# Reading a nanobody interface, swap by swap

In the starting model, the nanobody covers a mixed patch on its target. Leu57 and Leu61 offer greasy helical surface, with Lys37, Lys42, Lys58 and Asp41 supplying charge around them. Beside them runs a loop from Ser44 to Glu49, with Leu45 as its nonpolar point. The target is Cx9C motif-containing protein 4, a mitochondrial protein from the fission yeast Schizosaccharomyces.

Everything here, structures and outcomes alike, comes from computation; nothing has been tested at the bench.

Target sequence: MVDCQKEACNLQSCIQRNQYNQGNCEKFVNDLLLCCKRWYDKNSLTGNEAPHTCPELKPLLRQLSSRNLT

Starting nanobody sequence: QVQLQESGGGLVQAGESLRLSCAASGGTEDFEVMGWFRQAPGKEREFVASIYWDGTRGYAMDFVKGRFTISRDNSKNTLYLQMNSLKPEDTAVYYCAARGDDEYGGRYKPTVYWGQGTQVTVSS

Predicted complex (target, then binder):
Amino acid sequence: MVDCQKEACNLQSCIQRNQYNQGNCEKFVNDLLLCCKRWYDKNSLTGNEAPHTCPELKPLLRQLSSRNLT
Amino acid sequence: QVQLQESGGGLVQAGESLRLSCAASGGTEDFEVMGWFRQAPGKEREFVASIYWDGTRGYAMDFVKGRFTISRDNSKNTLYLQMNSLKPEDTAVYYCAARGDDEYGGRYKPTVYWGQGTQVTVSS
Repeated sequence: MVDCQKEACNLQSCIQRNQYNQGNCEKFVNDLLLCCKRWYDKNSLTGNEAPHTCPELKPLLRQLSSRNLT
Repeated sequence: QVQLQESGGGLVQAGESLRLSCAASGGTEDFEVMGWFRQAPGKEREFVASIYWDGTRGYAMDFVKGRFTISRDNSKNTLYLQMNSLKPEDTAVYYCAARGDDEYGGRYKPTVYWGQGTQVTVSS
């Protein structure tokens, strides 16, 4: 089951190593957002709740678009 | 009340093409996601493909990649499925589904609407 917990943990670890300087962790942000996109791709029409680690769908797609990751 | 109505099914020969349509009516919601499912006799309903409101394509199952193309026209609230190179294995009832724009929590229990289905039969 895809729940993006690994990606969320990797991002949190990066943030902690960089003393909360998020600019150094963009790869891990992108990894998390792409994991969440994969979840919505398969599950958005199933009626299931999205993982807590993922943003809501419209904010997610907006962020992916602004980062050119769609 | 939201209504989804599929059309465009029918009987075709293997190798031919069909275009399915799904017209949405009866509501003012923007559908965040629309998609197609299919159900062959004696089988469970299976996901085919999805598309987001901004035209970004979601997932498409391996069995249809390269052959089926999903699209939507938001000005007409209509979803399409272009089916090329049809095979007898594609014989099924095709259902349209749409996820409402859940302003109160997209991660909670989203409302998913379903059409009544359109039959596609592919003869060899």

On the binder, Tyr52 and Trp53 in CDR2 meet the leucines, and Tyr52 also hydrogen-bonds to target Asp41. CDR1 and CDR3 reach Leu45, Leu57 and the loop. Each variant below is compared with the parent sequence, meaning the best design so far.

## Histidine at 35, phenylalanine at 52 and 59

Q: What follows from histidine in place of Gly35 in CDR1, with phenylalanine in place of both Tyr52 and Tyr59 in CDR2?

A: The variant is predicted to bind far worse, so the parent sequence stays. Tyr52 had rested on Lys37, Leu57 and Leu61 while hydrogen-bonding to Asp41, and Tyr59 had covered Asp41 and Lys42. Phenylalanine keeps the ring but cannot make the hydroxyl's hydrogen bonds, a likely part of the loss. The model offers no reliable pose for the new side chains.

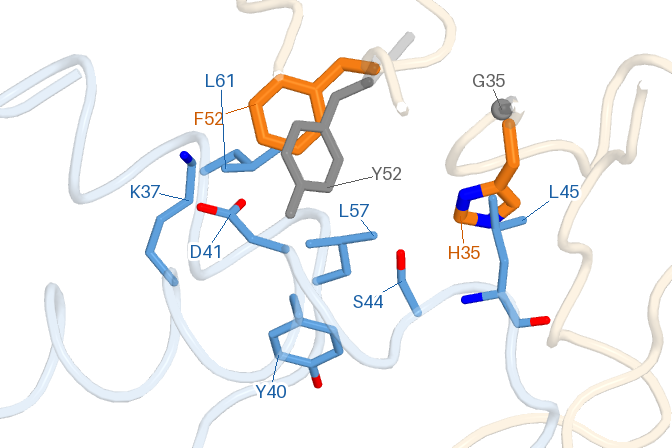
Phenylalanine in place of Tyr52 and histidine in place of Gly35, laid onto the earlier pose near target Lys37, Asp41, Leu45, Leu57 and Leu61, with old side chains gray, new ones orange and target residues blue. Dashes in these pictures mark polar contacts in a single prediction; a bond that most other predictions lack is treated as absent in the text.

## Aspartate at 35, histidine at 52, glutamate at 106

Q: How does the interface take aspartate in place of Gly35, histidine in place of Tyr52, and glutamate in place of Gly106 in CDR3?

A: Predicted affinity is far lower, and the parent sequence is kept. Gly35 had only grazed Leu45, and Gly106 had no steady contact, so Tyr52 had the most to lose. Aspartate probably suits the space near nonpolar Leu45 poorly, but the pose is too uncertain to show what replaces the old contacts.

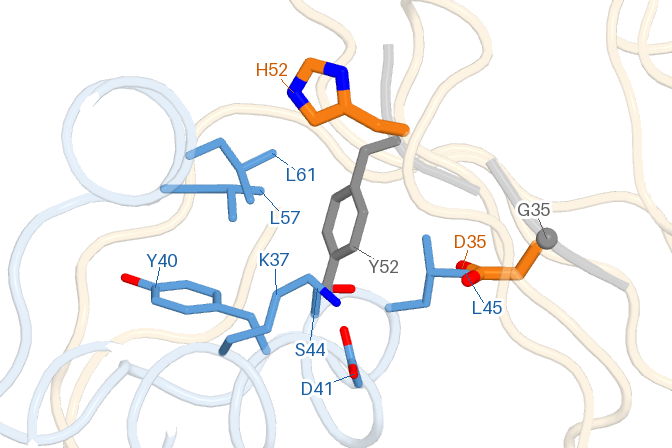
Histidine in place of Tyr52 and aspartate in place of Gly35, laid onto the earlier pose near target Lys37, Asp41, Leu45, Leu57 and Leu61.

## Asparagine at 52, glycine at 98, phenylalanine at 108

Q: Can asparagine stand in place of Tyr52, alongside glycine in place of Ala98 and phenylalanine in place of Tyr108, both in CDR3?

A: The variant is a poorer predicted binder, and the parent sequence stands. Asn52 touches only Leu61, giving up Lys37, Leu57 and the hydrogen bonds to Asp41. Trp53 also lets go of both leucines. Phe108 gains Glu49 and His52, while position 98 still just brushes Leu45. Asparagine is probably too small to cover what tyrosine covered.

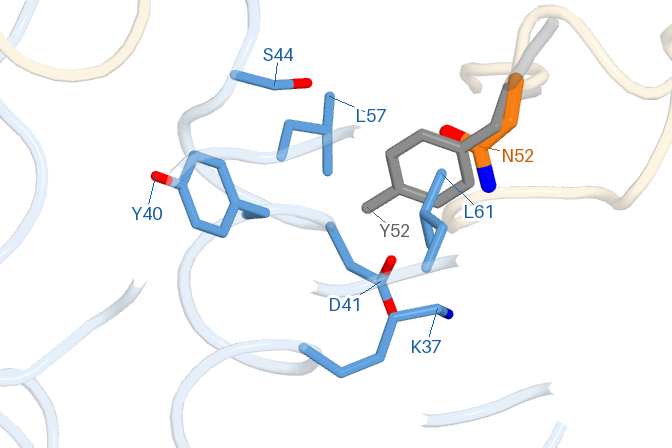
Asparagine in place of Tyr52, near target Lys37, Asp41, Leu57 and Leu61.

## Lysine at 52, asparagine at 58

Q: What does lysine do in place of Tyr52, with asparagine in place of its CDR2 neighbor Gly58?

A: This pair is far inferior by the score and is not carried forward. Tyr52's ring had sat against Lys37 and the leucines; Gly58 had only skimmed Asp41. Lysine could in principle attract Asp41, but it also brings positive charge toward Lys37, a plausible cost. No dependable pose settles the matter.

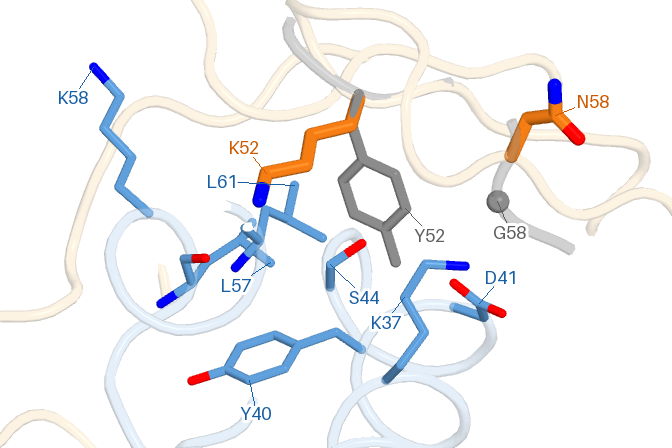
Lysine in place of Tyr52 and asparagine in place of Gly58, laid onto the earlier pose near target Lys37, Asp41, Leu57, Lys58 and Leu61.

## Aspartate at 57, isoleucine at 112

Q: What changes with aspartate in place of Arg57 in CDR2 and isoleucine in place of Val112 in CDR3?

A: The variant is predicted to improve binding and becomes the parent sequence. Ile112 keeps Leu45 and adds Gly47. Position 57 still only grazes Lys37, but now with opposite rather than like charge, which may help. There are losses too: Trp53 leaves Leu57 and Leu61, and Arg107 drops a hydrogen bond to the backbone of Pro51. The two swaps cannot be credited separately.

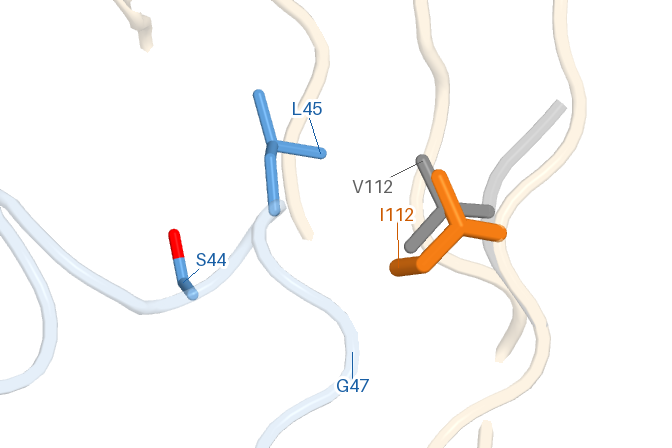
Isoleucine in place of Val112, near target Ser44, Leu45 and Gly47.

## Threonine at 50, tyrosine at 97, histidine at 107

Q: Does the parent sequence accept threonine in place of Ser50 in CDR2, plus tyrosine in place of Ala97 and histidine in place of Arg107 in CDR3?

A: Binding is predicted to be severely impaired, so the parent sequence remains. Ser50 had hydrogen-bonded to Asp41's backbone, Ala97 had lightly met Leu45, and Arg107 had covered Glu49 and His52, with a hydrogen bond to His52. The much larger side chain at 97 may crowd its surroundings, though without a trustworthy pose this is a guess.

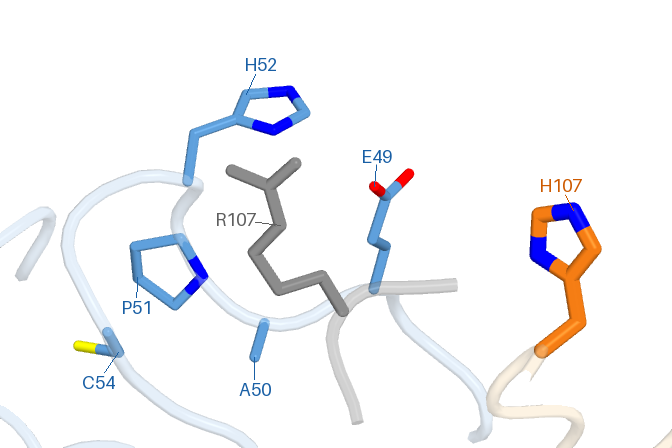
Histidine in place of Arg107, laid onto the earlier pose near target Glu49, Ala50, Pro51, His52 and Cys54.

## Valine at 52, asparagine at 106, aspartate at 110

Q: How does valine in place of Tyr52 fare with two CDR3 swaps, asparagine in place of Gly106 and aspartate in place of Pro110?

A: It is a far poorer predicted binder, and the parent sequence holds. Tyr52 had touched Lys37, Tyr40, Asp41, Leu57 and Leu61 as well as hydrogen-bonding to Asp41. Valine is nonpolar but has neither the reach nor a polar group, which probably hurts. Pro110 had rested on Gly47 and Gly106 had brushed Glu56; their replacements have no clear placement.

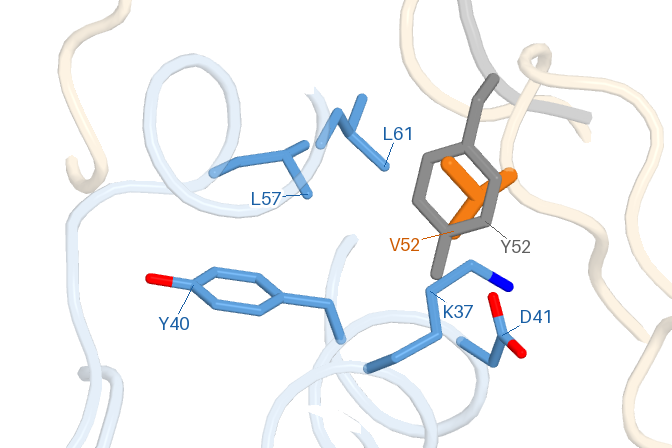
Valine in place of Tyr52, near target Lys37, Tyr40, Asp41, Leu57 and Leu61.

## Glutamate at 57, histidine at 104

Q: Does a longer acid matter, with glutamate in place of Asp57 and histidine in place of Tyr104 in CDR3?

A: Predicted affinity is about the same, and the parent sequence is retained. Either acid only grazes Lys37, and position 104 has no steady target contact before or after. Keeping the negative charge at 57 is the likely reason so little changes.

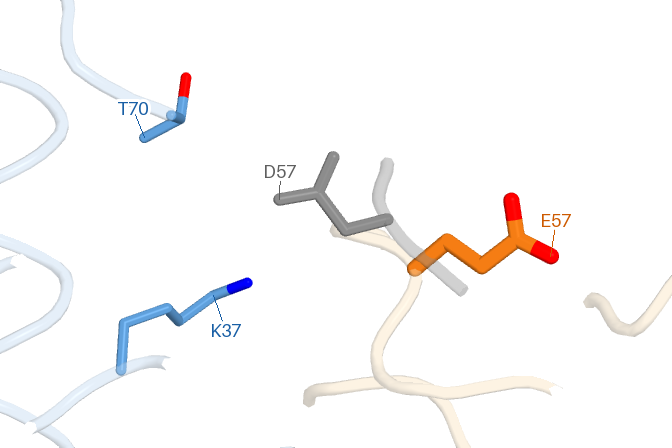
Glutamate in place of Asp57, near target Lys37 and Thr70.

## Phenylalanine at 35, tyrosine at 105

Q: What if two glycines gain aromatic rings: phenylalanine in place of Gly35 and tyrosine in place of Gly105 in CDR3?

A: The variant is predicted to bind far worse and is dropped. Gly35 had just brushed Leu45, and Gly105 had just brushed Glu56. So little contact is at stake that crowding by the new rings seems the likelier trouble, but no pose is firm enough to confirm it.

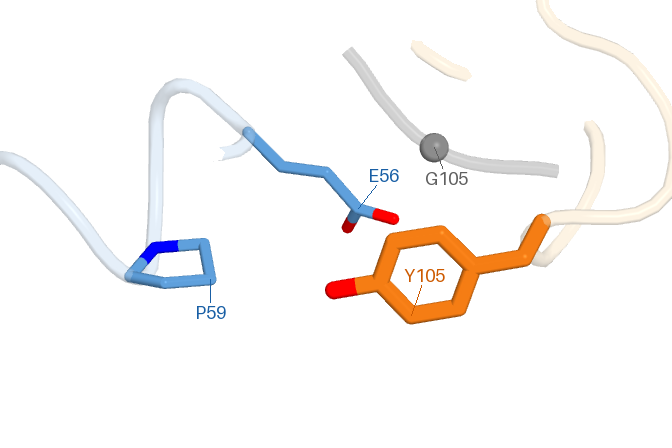
Tyrosine in place of Gly105, laid onto the earlier pose near target Glu56 and Pro59.

## Valine at 32, threonine at 58, glutamate at 101

Q: What do valine in place of Glu32 in CDR1, threonine in place of Gly58, and glutamate in place of Asp101 in CDR3 do together?

A: Together they are superior by the score, and this variant becomes the parent sequence. Val32 still covers Leu57 and Lys58, a nonpolar match for the leucine. Glu101 only skims Lys58, where Asp101 had formed a salt bridge, and Thr58 makes no steady contact. Elsewhere, Asp57 gains a salt bridge with Lys37, though it sits near like-charged Asp41; Met61 gains Lys42, and Arg99 loses Ser44. No single swap can claim the gain.

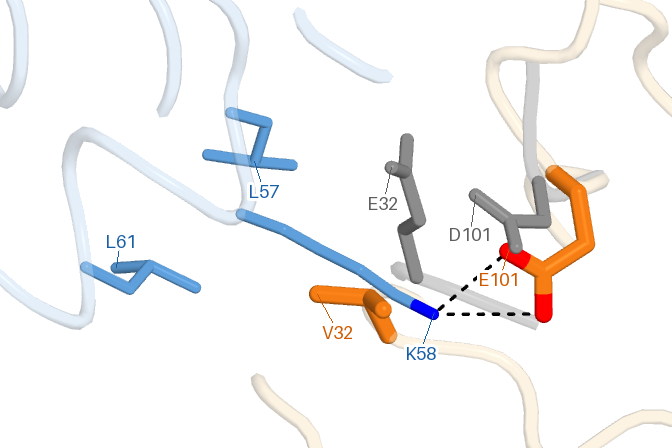
Valine in place of Glu32 and glutamate in place of Asp101, near target Leu57, Lys58 and Leu61.

## Asparagine at 59, arginine at 105, histidine at 106

Q: How does asparagine in place of Tyr59 behave with arginine in place of Gly105 and histidine in place of Gly106?

A: Binding is predicted to be impaired, and the parent sequence stays. Asn59 merely grazes Asp41, where Tyr59 had covered Asp41 and Lys42. Gly106 had made a backbone hydrogen bond to Glu56; His106 has no steady contact, nor does Arg105. Phe47 also leaves Lys42, and Ser50 loses its hydrogen bond to Asp41's backbone. Asparagine's smaller size probably explains the thinner cover at 59.

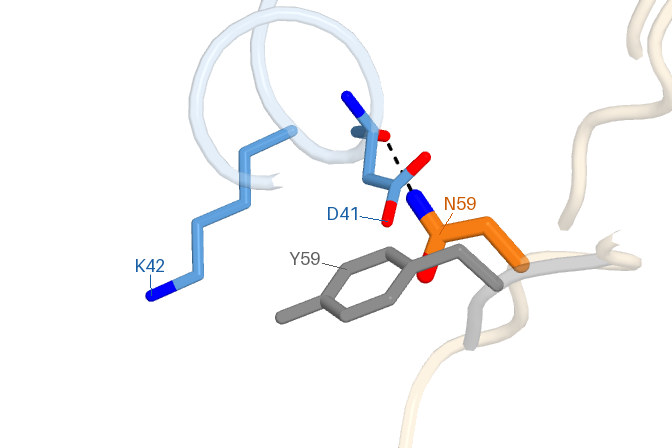
Asparagine in place of Tyr59, near target Asp41 and Lys42.

## Leucine at 34, aspartate at 52, tryptophan at 108

Q: Can an acid work at 52, with aspartate in place of Tyr52, leucine in place of Met34 in CDR1, and tryptophan in place of Tyr108?

A: Predicted affinity is far lower, so nothing is carried forward. Asp52 gains a salt bridge with Lys37 but loses the leucines and faces Asp41, where like charges likely repel. Trp108 adds Glu56, Lys58 and Pro59, yet this does not rescue the variant. Leu34 grazes Leu45 just as Met34 did.

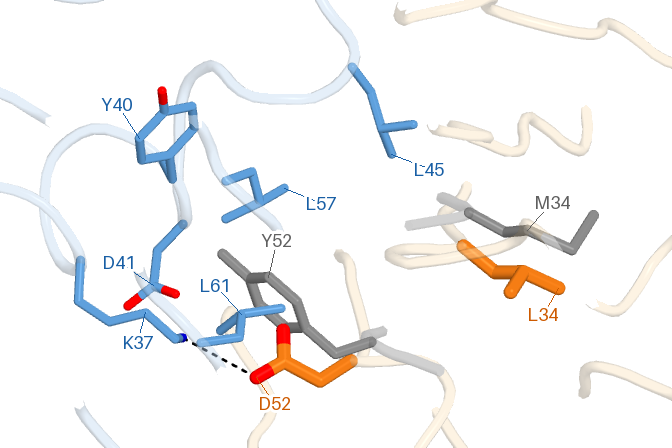
Aspartate in place of Tyr52 and leucine in place of Met34, near target Lys37, Asp41, Leu45, Leu57 and Leu61.

## Leucine at 34, methionine at 35, tryptophan at 52

Q: Would a bigger ring serve, with tryptophan in place of Tyr52, leucine in place of Met34 and methionine in place of Gly35?

A: The variant is far inferior by the score, and the parent sequence is kept. Tyr52 had combined contact with Lys37, Asp41 and both leucines with hydrogen bonds to Asp41. Tryptophan is aromatic but larger, so it may not fit the same space. Positions 34 and 35 had only brushed Leu45, and the new arrangement is unresolved.

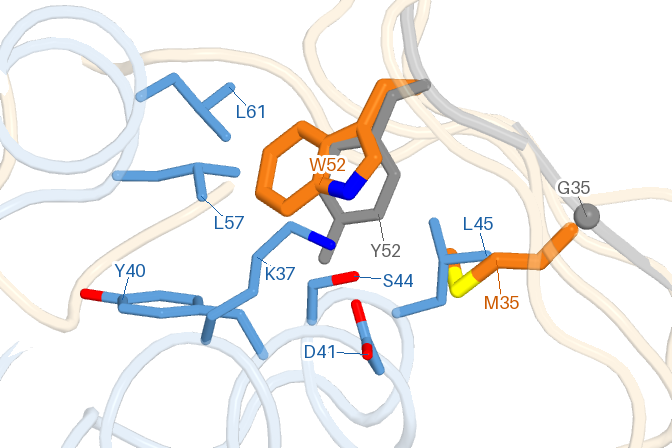
Tryptophan in place of Tyr52 and methionine in place of Gly35, laid onto the earlier pose near target Lys37, Asp41, Leu45, Leu57 and Leu61.

## Histidine at 52, serine at 57, alanine at 105

Q: What is the effect of histidine in place of Tyr52, serine in place of Asp57, and alanine in place of Gly105?

A: This is a far poorer predicted binder, and the parent sequence survives. His52 holds only Leu61. Ser57, lacking a charge, swaps the salt bridge with Lys37 for a glancing touch. Ala105 gains contact and a backbone hydrogen bond with Glu56, which evidently does not compensate.

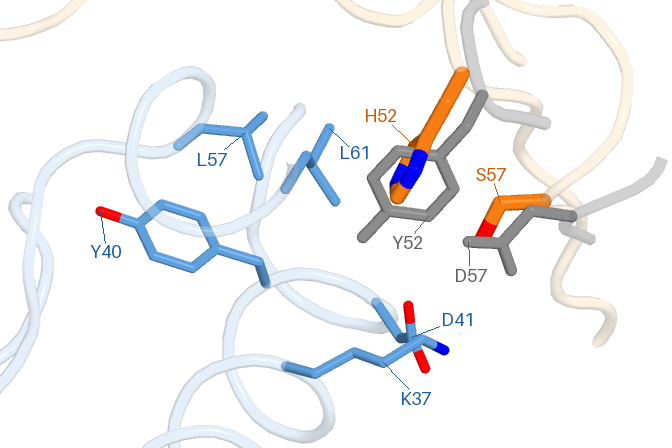
Histidine in place of Tyr52 and serine in place of Asp57, near target Lys37, Asp41, Leu57 and Leu61.

## Aspartate at 101, histidine at 108, valine at 110

Q: What happens in CDR3 with aspartate in place of Glu101, histidine in place of Tyr108, and valine in place of Pro110?

A: Predicted binding is essentially unchanged, and the parent sequence stays. Asp101 gains contact and a backbone hydrogen bond with Lys58, and His108 gains Glu56. Val110 loses Gly47, as does Ile112, while Val33 loses Ser44. These gains and losses may simply offset one another.

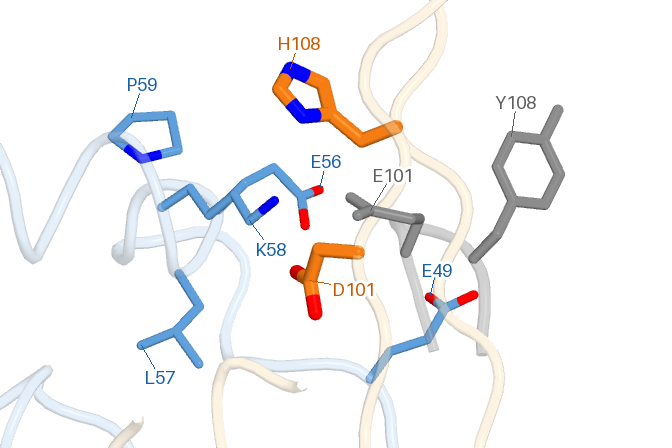
Aspartate in place of Glu101 and histidine in place of Tyr108, near target Glu49, Glu56, Lys58 and Pro59.

## Proline at 102, glutamine at 112

Q: How do proline in place of Asp102 and glutamine in place of Ile112, both in CDR3, affect the design?

A: The variant is predicted to bind worse and is set aside. Gln112 keeps Leu45 but loses Gly47; its polar side chain is probably a weaker partner for leucine. Pro102 gives up light touches on Glu56 and Leu57, and Pro110 also leaves Gly47.

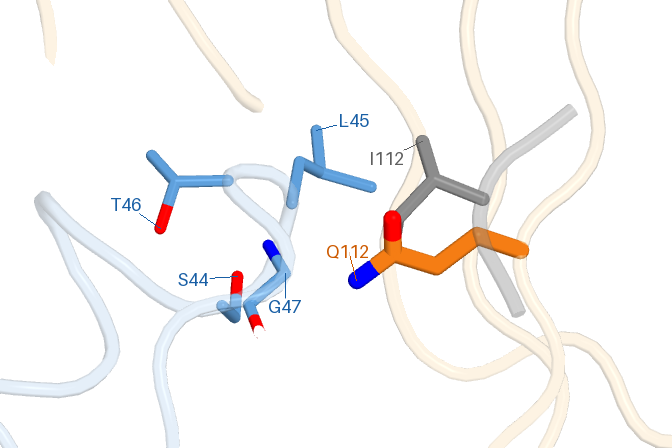
Glutamine in place of Ile112, near target Ser44, Leu45, Thr46 and Gly47.

## Leucine at 35, arginine at 59

Q: Could arginine in place of Tyr59 work, with leucine in place of Gly35?

A: Binding is predicted to be badly impaired, and the parent sequence remains. Tyr59 had covered Asp41 and Lys42. Arginine could attract the aspartate but would likely repel the lysine. Gly35 had only grazed Leu45, and no convincing pose shows where either new side chain goes.

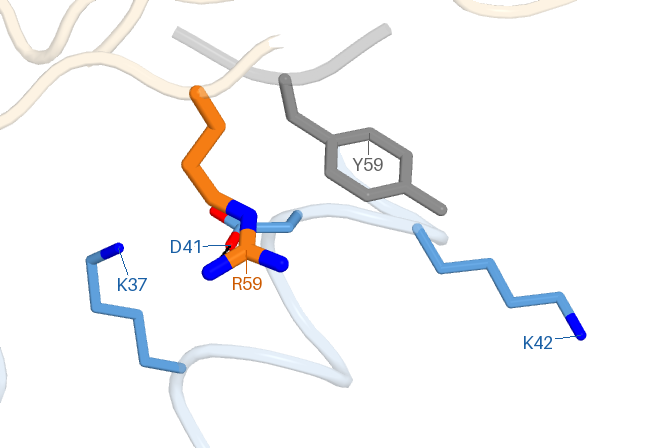
Arginine in place of Tyr59, laid onto the earlier pose near target Lys37, Asp41 and Lys42.

## Threonine at 57, isoleucine at 106

Q: What do threonine in place of Asp57 and isoleucine in place of Gly106 change?

A: Predicted affinity is lower, so the parent sequence is unchanged. Thr57 has no steady contact, and without a charge it cannot keep the salt bridge with Lys37. Ile106 grazes Glu56 but loses the backbone hydrogen bond. Tyr59 also leaves Asp41, though Thr58 picks it up.

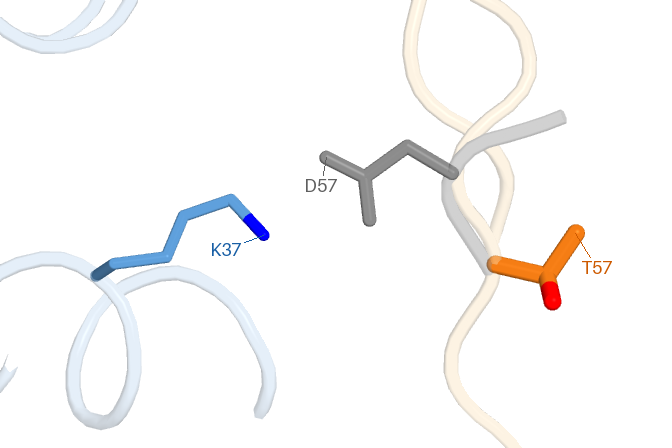
Threonine in place of Asp57, near target Lys37.

## The best design

The best design carries valine at 32, aspartate at 57, threonine at 58, glutamate at 101 and isoleucine at 112. It is predicted to bind far better than the starting nanobody, with moderate confidence in its modelled interface.

Final nanobody sequence: QVQLQESGGGLVQAGESLRLSCAASGGTEDFVVMGWFRQAPGKEREFVASIYWDGTDTYAMDFVKGRFTISRDNSKNTLYLQMNSLKPEDTAVYYCAARGEDEYGGRYKPTIYWGQGTQVTVSS

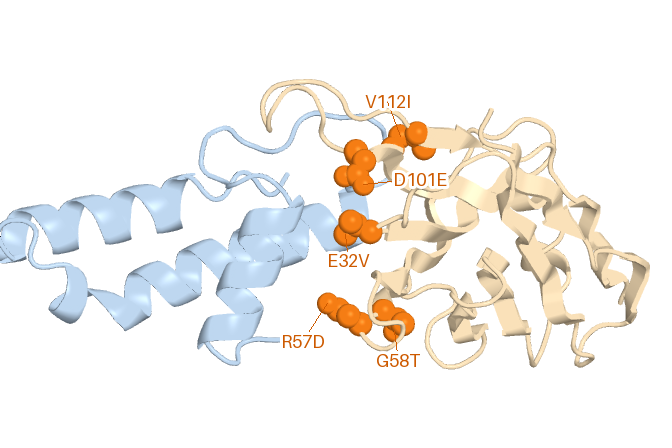
The whole final complex, with the target pale blue, the binder pale orange, and the side chains that differ from the start shown as orange spheres.

## What this target wants from a binder

The predictions favor tyrosine at 52, where one side chain meets Lys37 and the leucines and hydrogen-bonds to Asp41. Phenylalanine, tryptophan, histidine, asparagine, lysine, valine and aspartate all appear in worse variants, though always with other swaps. Tyr59 also looks worth keeping, as cover for Asp41 and Lys42.

At 57, an acid facing Lys37 is favored: aspartate and glutamate score alike, while the variants with serine or threonine fall behind. Nonpolar side chains suit 32, against Leu57, and 112, against Leu45, but both arrived alongside other swaps. At 101, either acid seems acceptable near Lys58.

Glycine is the safer choice at 35, where every larger side chain tried comes with a large predicted loss, and at 106, where its backbone can reach Glu56. Above all, avoid trading Tyr52 for new contacts at the CDR3 edge: extra touches at 105 or 108 never make up for its loss in these predictions.